The starting design is a helical minibinder of 94 residues, set against ADP-ribose pyrophosphatase from Flavobacteriales. All structures and outcomes here come from a prediction model, not from measurement, and real binding may differ.

Target: MTPTAFTIRIYGLLIHNNQLLLSRENILGEIFTKFPGGGLEFGEGIMDCLHREFREEVDISLSKAEHFYTSEIYVESAFHNPPKQVLCVYYLVETEEIDKIKIGNPKRTETLLKDEDQILYWCPLEKLKEQGIELPLDKLVIEKLLS

Starting design: SKEMLRSLVKFIEHINMANLERVAPKAAEQLQELHAEMKAADARGEAITVDQMRRLAPIFKELAEGLKSKGGNPVLRKAIEGKIRKLEAALAAQ

In silico complex, binder last:
């Protein structure tokens, strides 16, 4: 069945001291590794969404955001029924509030019991490919970031 | 447990069956039948049974293999593989 709706997802790539901010998140009872961000809502712009998601998920304000990549391949969402067509937009982001970020232990995923529970953590750039990120779009973004 | 049954019912409701029918038609049909049974049991406040777990694990294994071999969504495949591990762990504890 061909999707009849889009889901537009806005992500921020926050790098500090050669480390990228990642999230371990519970999605329908399974743990995924993602960039911080989320779905664009009706009535807001892309930049509104990026700032809102970082305030909600990371509890920081962004001082700079620069477009990095917009997805160019067809992707269907895994967990919508009916499925939605996915469009992802990735920004390189900066903040003056690095010390405010609440960092957890990405190995203690047993504490992520409810849908949308998450743990934020710093991942050295050289270890990004070892994080179990399986989405082809996110893998492509990692390749672009490392080149 | 009641939490496991509810979690599995919710998970299956978020999957598009047409995509599963394309990659593993027999397993997709079996999943639809078992899901209806599990959904009714969840509505009655029941816990997942050993029989339901024993039937569900091989269904998910066939779905995961179909998604792998016929180019299905890799995020969905990873999620199904996680469910298989949880089912097998629960069955081993019986």
């Amino acid at each position: 069945m061909t999707p009849t709706a889009f889901t537009i997802r806005i992500y921020g790539l926050l790098i500090h001291n050669n480390q990228l901010l990642l999230s371990r998140e519970n999605i329908l009872g399974e743990i995924f590794t993602k960039f911080p961000g989320g779905g664009l809502e009706f009535g807001e712009g892309i930049m509104d969404c990026l700032h809102r998601e970082f305030r909600e998920e990371v509890d920081i304000s962004l001082s700079k955001a620069e477009h990095f990549y917009t997805s160019e391949i067809y992707v269907e969402s895994a967990f919508h029924n009916p499925p939605k067509q996915v469009l992802c937009v990735y920004y390189l982001v900066e903040t003056e509030e690095i010390d405010k970020i609440k960092i957890g232990n990405p190995k203690r995923t047993e504490t992520l019991l409810k849908d949308e529970d998450q743990i934020l953590y710093w991942c050295p750039l050289e270890k990004l490919k070892e994080q179990g990120i399986e989405l082809p779009l996110d893998k492509l973004v990692i390749e672009k970031l490392l080149s | 447990s009641k939490e496991m049954l509810r979690s599995l019912v919710k998970f299956i409701e978020h999957i598009n069956m047409a995509n599963l029918e394309r990659v593993a038609p027999k397993a997709a049909e079996q999943l639809q039948e078992l899901h209806a049974e599990m959904k009714a049991a969840d509505a009655r406040g029941e816990a997942i049974t050993v029989d339901q777990m024993r039937r569900l694990a091989p269904i998910f294994k066939e779905l995961a293999e179909g998604l792998k071999s016929k180019g299905g969504n890799p995020v969905l495949r990873k999620a199904i593989e996680g469910k298989i591990r949880k089912l097998e762990a629960a069955l081993a504890a019986q």

The binder's first helix rests on the target's Leu28 and Phe79, and the loop after it hydrogen bonds to the target's Asn81. On the binder's fifth helix, Val75 sits among the target's Phe32, Ala78, Phe79 and Leu135, while Lys83 and Lys86 form salt bridges with the target's Glu30. Each step is built on, and compared with, the best design so far, called the reference.

## Step 1: H14L/P74R/K83S

H14L/P74R/K83S is expected to weaken binding sharply, and the variant has no reliable pose. In the reference, binder His14 lies against the target's Leu28 and Phe79, and binder Pro74 against its Pro136. Serine at binder position 83 is short and uncharged, so it cannot keep lysine's salt bridge to the target's Glu30. That is a plausible cost, though any of the three could be responsible.

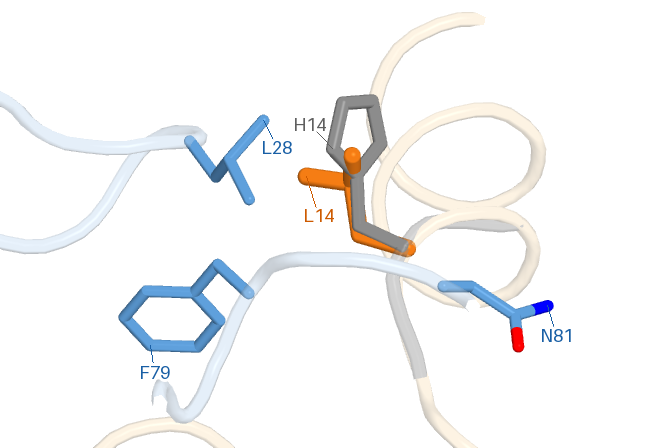
H14L laid onto the earlier pose, with the old side chain in gray, the new in orange, and the target's Leu28, Phe79 and Asn81 in blue. Each close-up shows one of several predicted models, with close polar atoms joined by dashes; the text counts only contacts that most of the models share.

## Step 2: R54E

The thing to know about R54E is that it strengthens the predicted interaction with the target. Neither side chain makes steady target contact from the binder's fourth helix, so the effect is presumably indirect. Elsewhere, binder Ile15 trades its backbone hydrogen bond to the target's Asn81 for packing on its Phe79, which binder His14 leaves. Binder Asn16 gains hydrogen bonds to the target's Glu76 and Ser77 backbone. R54E is carried forward.

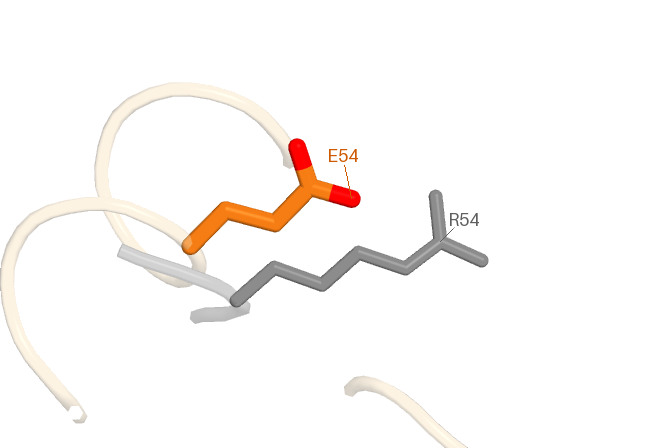
R54E, with no target residue close enough to be drawn.

## Step 3: E13D/I15K/V75T

The E13D/I15K/V75T substitutions greatly reduce predicted affinity, leaving no dependable pose. Binder Glu13 only grazed the target's Asn81, but binder Ile15 and Val75 both leaned on its Phe79. Lysine brings a charge to that greasy surface and threonine a hydroxyl, and either could be a poor match.

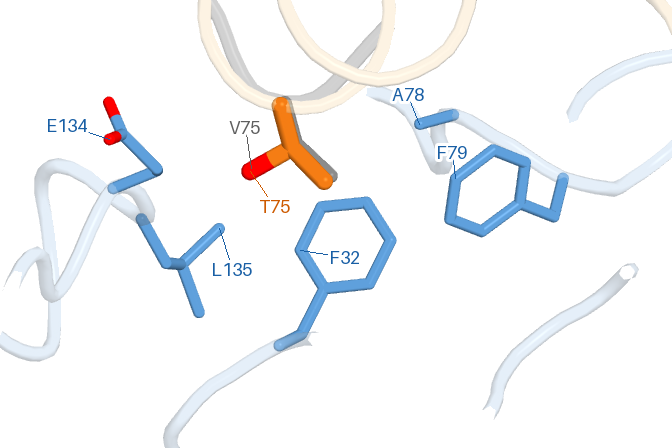
V75T laid onto the earlier pose, beside the target's Phe32, Ala78, Phe79, Glu134 and Leu135.

## Step 4: I15V/N16R/R22Y

I15V/N16R/R22Y is expected to weaken binding severely, and the model cannot place the binder with confidence. In the reference, binder Asn16 hydrogen bonds along the target's Glu76, Ser77 and Ala78, and binder Arg22 forms a salt bridge with that same glutamate. A long arginine probably cannot copy asparagine's compact fit, and tyrosine lacks the charge for a salt bridge. Valine also offers the target's Phe79 less surface than isoleucine.

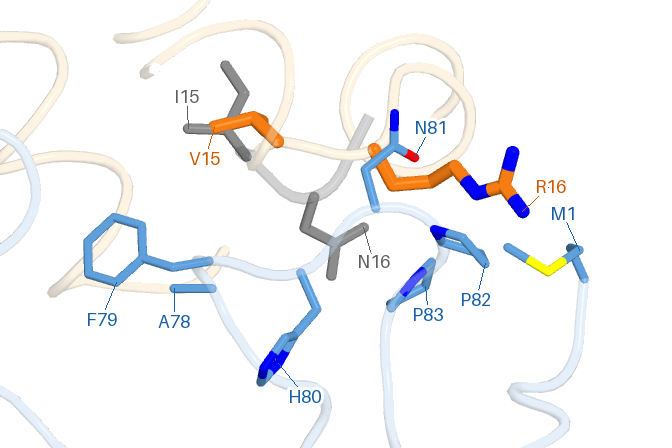
N16R and I15V laid onto the earlier pose, near the target's loop from Ala78 to Pro83.

## Step 5: E13D/M17V/K78M

The thing to know about E13D/M17V/K78M is that it weakens the modelled interaction. Binder Met78 keeps lysine's contact with the target's Glu134 but loses Phe32, and has no positive charge to offer its acidic neighbour. Binder Asp13 gains a backbone hydrogen bond to the target's Asn81, while Val17 loses a faint contact there. The binder's Ile15 and Asn16 also give up their gains from step 2, which may contribute.

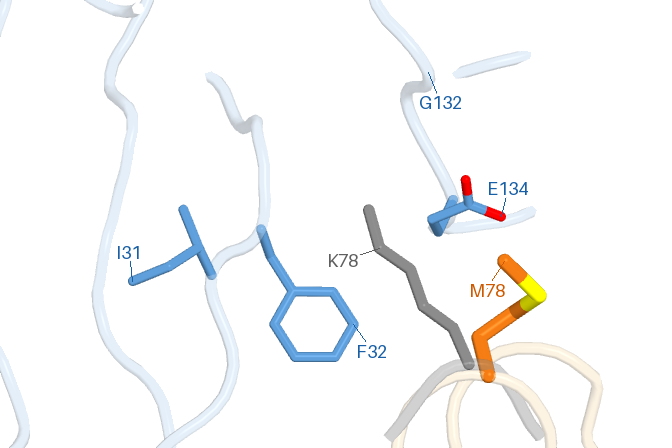
K78M beside the target's Ile31, Phe32, Gly132 and Glu134.

## Step 6: A18G/K78R/A79Y

The A18G/K78R/A79Y substitutions cut computed affinity heavily, and no convincing pose emerges. Glycine removes the methyl group that binder Ala18 set against the target's Pro83. Arginine keeps the charge of binder Lys78, but with a broader tip. Tyrosine puts a large ring where binder Ala79 met the target's Phe79, so crowding is one possible explanation.

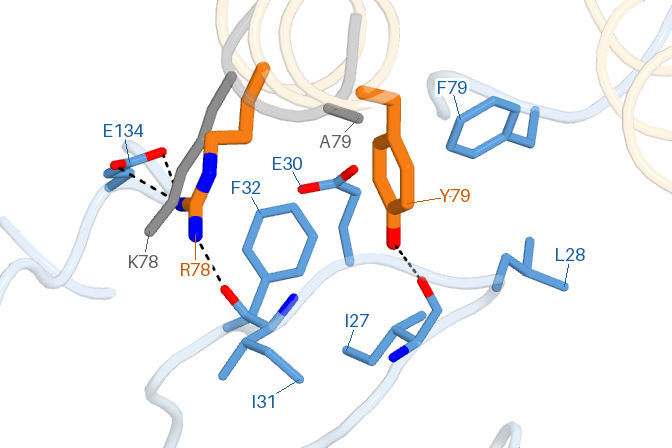
K78R and A79Y near the target's Leu28, Glu30, Phe32, Phe79 and Glu134.

## Step 7: K10V/L76M/A79D

K10V/L76M/A79D is expected to make binding much weaker, with no trustworthy pose. Valine has less reach than binder Lys10, which lay against the target's Leu28, while binder Leu76 hardly touched the target. Aspartate at binder position 79 would press a negative charge against the target's Phe79, a likely penalty, though it is not tested alone.

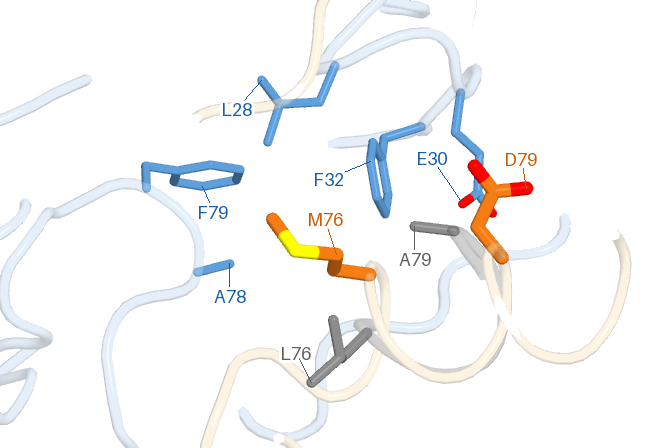
A79D and L76M near the target's Leu28, Glu30, Phe32, Ala78 and Phe79.

## Step 8: D42N

The thing to know about D42N is that it weakens the computed interaction. This position in the binder's third helix has no steady target contact before or after, so local contacts do not explain the result. As in step 5, binder Ile15 leaves the target's Phe79, and binder Asn16 loses its hydrogen bonds to the target's Glu76 and Ser77. The recurrence suggests that the reference's loop arrangement matters.

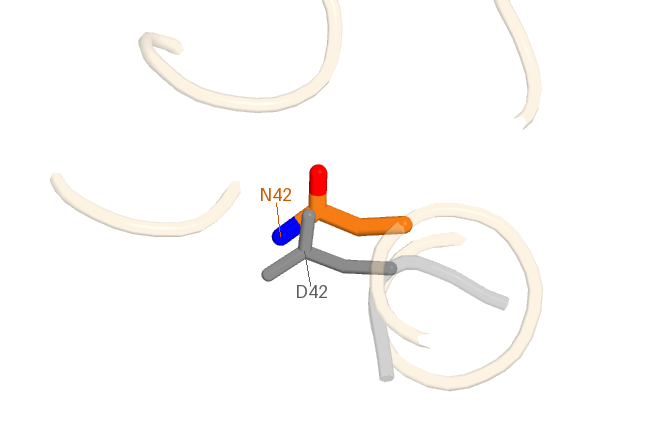
D42N, with no target residue near enough to show.

## Step 9: I15R/M17W/P74N

The I15R/M17W/P74N substitutions lower predicted affinity steeply, and the pose becomes uncertain. Arginine replaces binder Ile15, the hydrophobic partner of the target's Phe79. Tryptophan adds bulk where binder Met17 brushed the target's Asn81, and asparagine replaces the binder's Pro74 ring. Every replacement of Ile15 so far accompanies a large loss, though never in isolation.

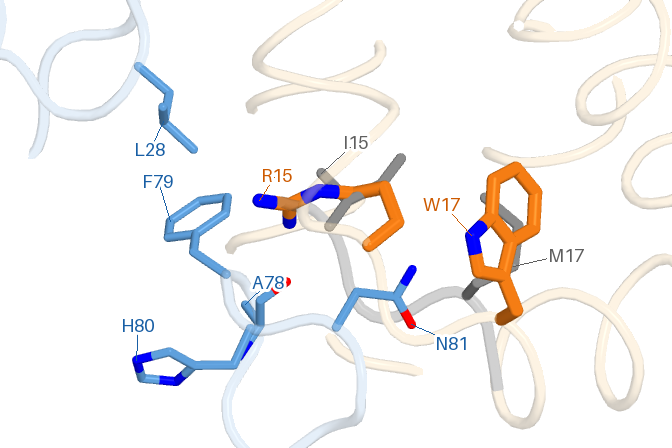
I15R and M17W laid onto the earlier pose, near the target's Leu28 and Ala78 to Asn81.

## Step 10: K83H

K83H is expected to weaken binding substantially. Binder His83 still hydrogen bonds to the backbone of the target's Leu28 and now touches its Gly29, but the packing and salt bridge with Glu30 are gone. Binder Phe11 and Ile15 lose packing too. As a lone substitution, this is good evidence for lysine here, probably because histidine is shorter and mostly uncharged.

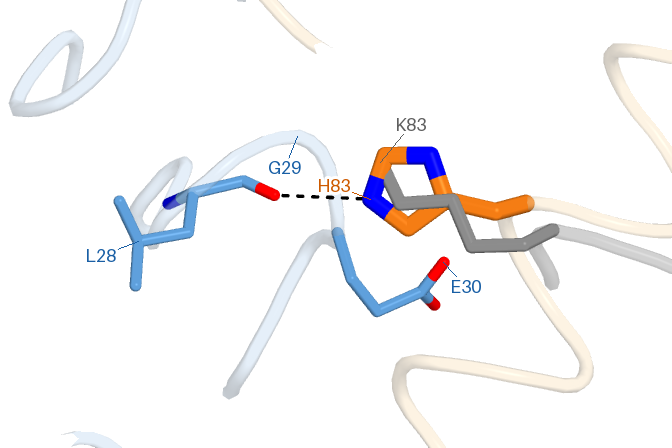
K83H beside the target's Leu28, Gly29 and Glu30.

## Step 11: K26E/G71P/V75A

The thing to know about K26E/G71P/V75A is that it strengthens the predicted interaction. Binder Ala75 keeps the target's Phe32 and Phe79 but gives up valine's contacts with Ala78, Glu134 and Leu135. Binder Lys78 gains a hydrogen bond to the target's Ile31 backbone, perhaps because the helix settles differently over a smaller side chain. Binder Glu26 and Pro71 make no steady target contact, though proline could stiffen its loop. The credit cannot be divided, and all three are carried forward.

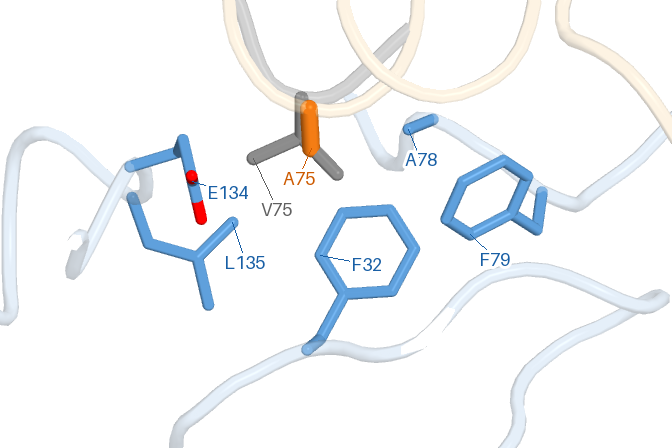
V75A among the target's Phe32, Ala78, Phe79, Glu134 and Leu135.

## Step 12: H14N/A75D/G82R

The H14N/A75D/G82R substitutions strongly reduce modelled affinity, and no reliable pose remains. Asparagine removes the ring that binder His14 rested on the target's Leu28, and arginine adds bulk where binder Gly82 skimmed its Glu30. Aspartate at binder position 75 would put a charge against the target's Phe32 and Phe79. Together with step 3, this suggests that the site prefers nonpolar side chains.

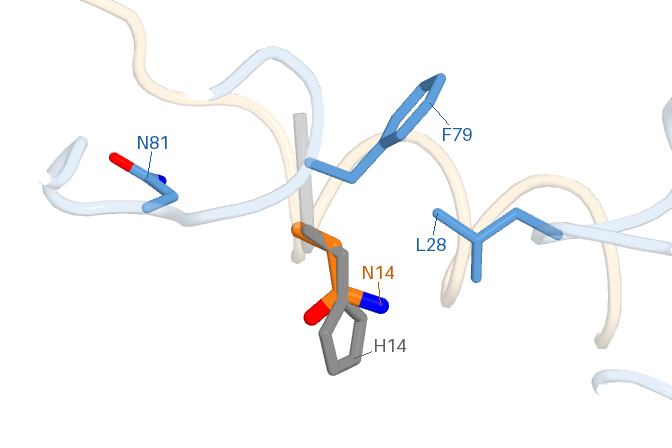
H14N laid onto the earlier pose, near the target's Leu28, Phe79 and Asn81.

## Step 13: R6P/N19A/P74E

R6P/N19A/P74E is expected to improve binding. Binder Pro6 and Ala19 have no steady target contact, and binder Glu74 keeps proline's contact with the target's Glu134 while losing Pro136. Binder Ala75 moves from the target's Phe32 to Leu135, binder Lys83 regains packing on the target's Glu30, and binder Asn73 lets go. These contacts do not readily explain the gain, especially with two glutamates side by side. All three substitutions join the reference.

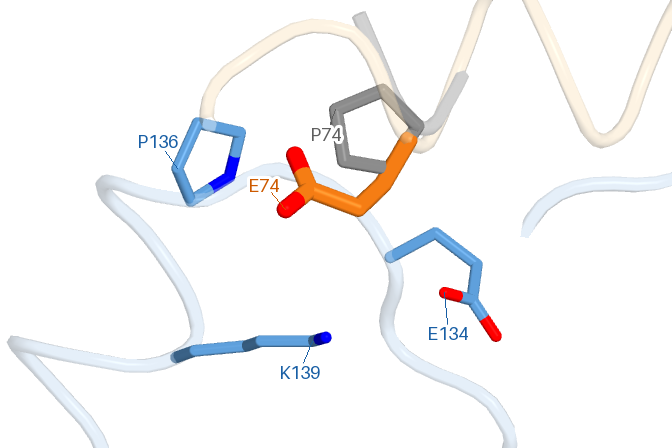
P74E near the target's Glu134, Pro136 and Lys139.

## Step 14: K78Y

The thing to know about K78Y is that it leaves the predicted interaction about the same. Binder Tyr78 keeps the hydrogen bond to the target's Ile31 backbone and the packing on Phe32, and adds Glu134. Meanwhile, binder Glu74 and Ala75 lose their contacts, which may offset the addition. A positive charge seems dispensable here, but the reference keeps lysine.

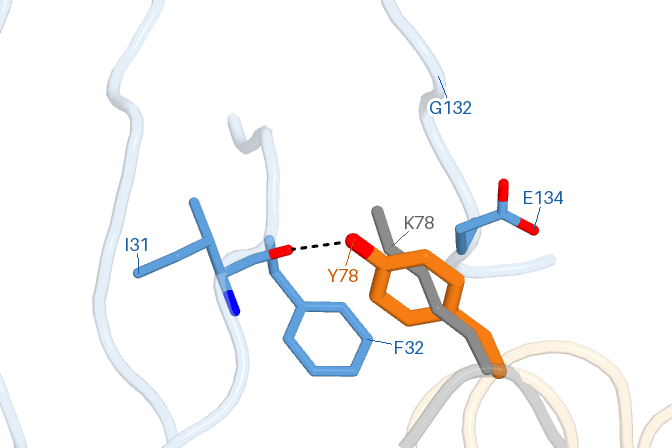
K78Y beside the target's Ile31, Phe32, Gly132 and Glu134.

## Step 15: H14Y/M17F/K83Y

The H14Y/M17F/K83Y substitutions reduce computed affinity. Binder Tyr14 and Phe17 make the same contacts as the residues they replace. Binder Tyr83 keeps the hydrogen bond to the target's Leu28 backbone but loses its Glu30, and binder Lys86 loses its salt bridge there too. Binder Arg85 picks up that glutamate, apparently without making up the difference. This fits step 10.

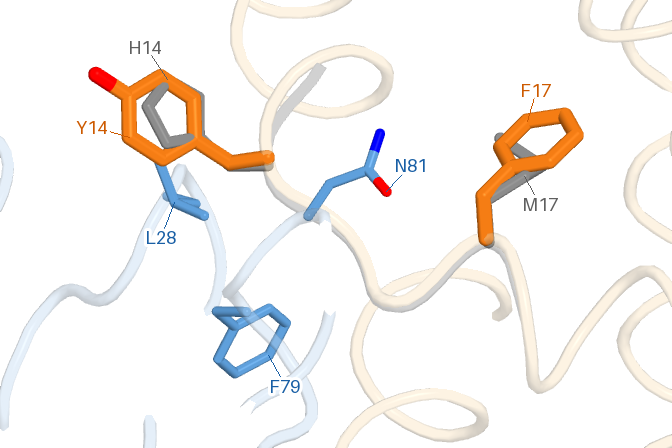
H14Y and M17F near the target's Leu28, Phe79 and Asn81.

## Step 16: M17Y/A79Y/K83S

M17Y/A79Y/K83S is expected to weaken binding markedly. Binder Tyr79 leaves the target's Phe79 to lie along Leu28, Gly29 and Glu30, hydrogen bonding to the Leu28 backbone. Binder Ser83 has no steady contact, and Tyr17 still only brushes the target's Asn81. Binder Ile15 and Ala75 lose their packing as well. The new ring's contacts seem a poor trade for the salt bridge and hydrophobic fit.

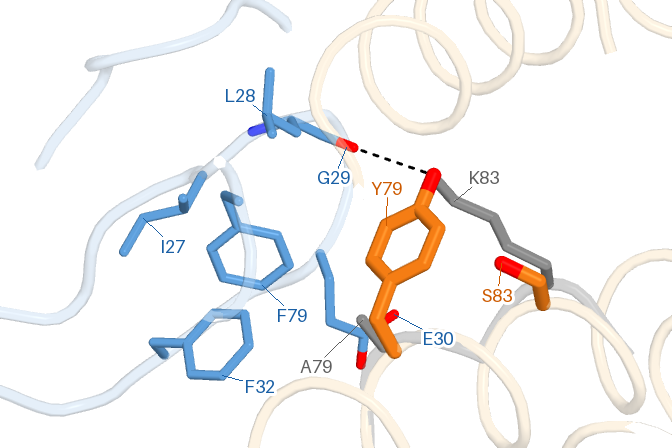
A79Y and K83S near the target's Ile27 to Glu30, Phe32 and Phe79.

## Step 17: M17S/R22Q/E74L

The thing to know about M17S/R22Q/E74L is that it greatly weakens the modelled interaction. Binder Ser17 gains a hydrogen bond to the target's Asn81, and binder Leu74 still touches its Glu134. However, neutral Gln22 on the binder loses arginine's salt bridge to the target's Glu76, and binder Lys78 loses its hydrogen bond to the target's Ile31. The salt bridge is a reasonable suspect, since step 4 also replaced Arg22.

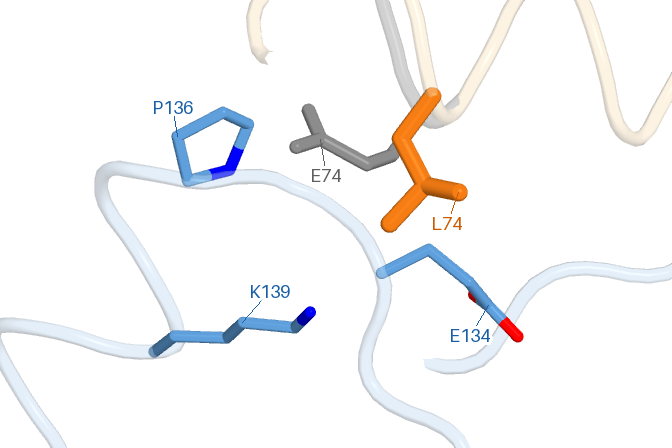
E74L near the target's Glu134, Pro136 and Lys139.

## Step 18: K10D/E74M/A79F

The K10D/E74M/A79F substitutions reduce predicted affinity. Binder Phe79 spreads over the target's Ile27, Leu28, Glu30, Phe32 and Ala78, and binder Met74 adds the target's Leu135. Yet the binder's Asp10, Phe11 and His14 all end up off the target's Leu28, with the latter two now on its Phe79. The large ring may displace the first helix, although the shorter, acidic Asp10 could also contribute.

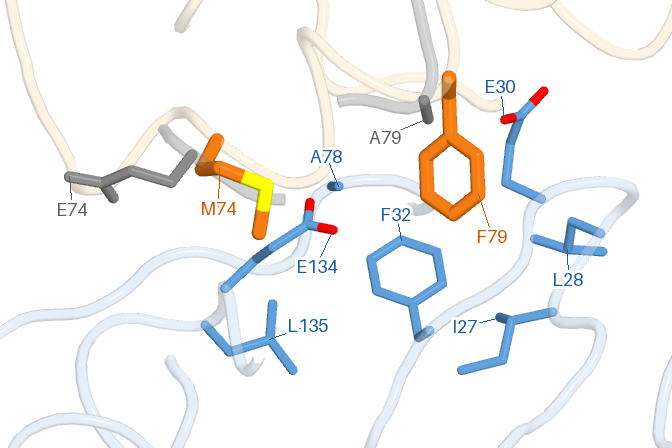
A79F and E74M near the target's Ile27, Leu28, Glu30, Phe32, Ala78, Glu134 and Leu135.

## What this target wants

The best design is the one from step 13, which carries R6P/N19A/K26E/R54E/G71P/P74E/V75A and is predicted to bind far better than the start, with a confidently modelled interface.

Final design: SKEMLPSLVKFIEHINMAALERVAPEAAEQLQELHAEMKAADARGEAITVDQMERLAPIFKELAEGLKSKPGNEALRKAIEGKIRKLEAALAAQ

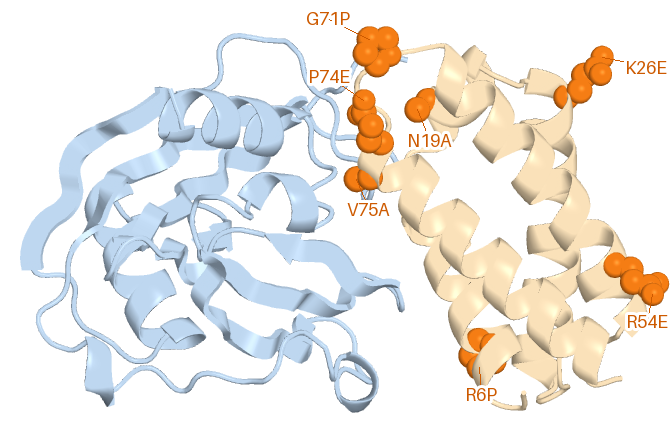
The final complex, with the target in pale blue, the binder in pale orange, and side chains that differ from the start as orange spheres.

The predictions favor positive charges facing the target's Glu30 and Glu76. Binder Lys83 has the clearest support and shares the target's Glu30 with Lys86, while binder Arg22 pairs with its Glu76. Binder Asn16 supplies a compact polar side chain that hydrogen bonds along the same target loop.

They also favor a modestly sized nonpolar fit in between. The binder's Lys10, Phe11 and His14 cover the target's Leu28, its Ile15 and Ala79 meet the target's Phe79, and its Ala75 touches the target's Leu135. Binder position 78 accepts lysine or tyrosine against the target's Ile31 and Phe32. Away from the interface, binder Glu54 and Asp42 are preferred, for reasons that remain unclear.

The clearest thing to avoid is replacing binder Lys83. The predictions also argue against losing binder Arg22, putting polar or charged groups at binder positions 15, 75 and 79, or fitting a large ring at 79, though those substitutions always came with others. Extra contacts alone do not make a design better when established ones are lost in exchange.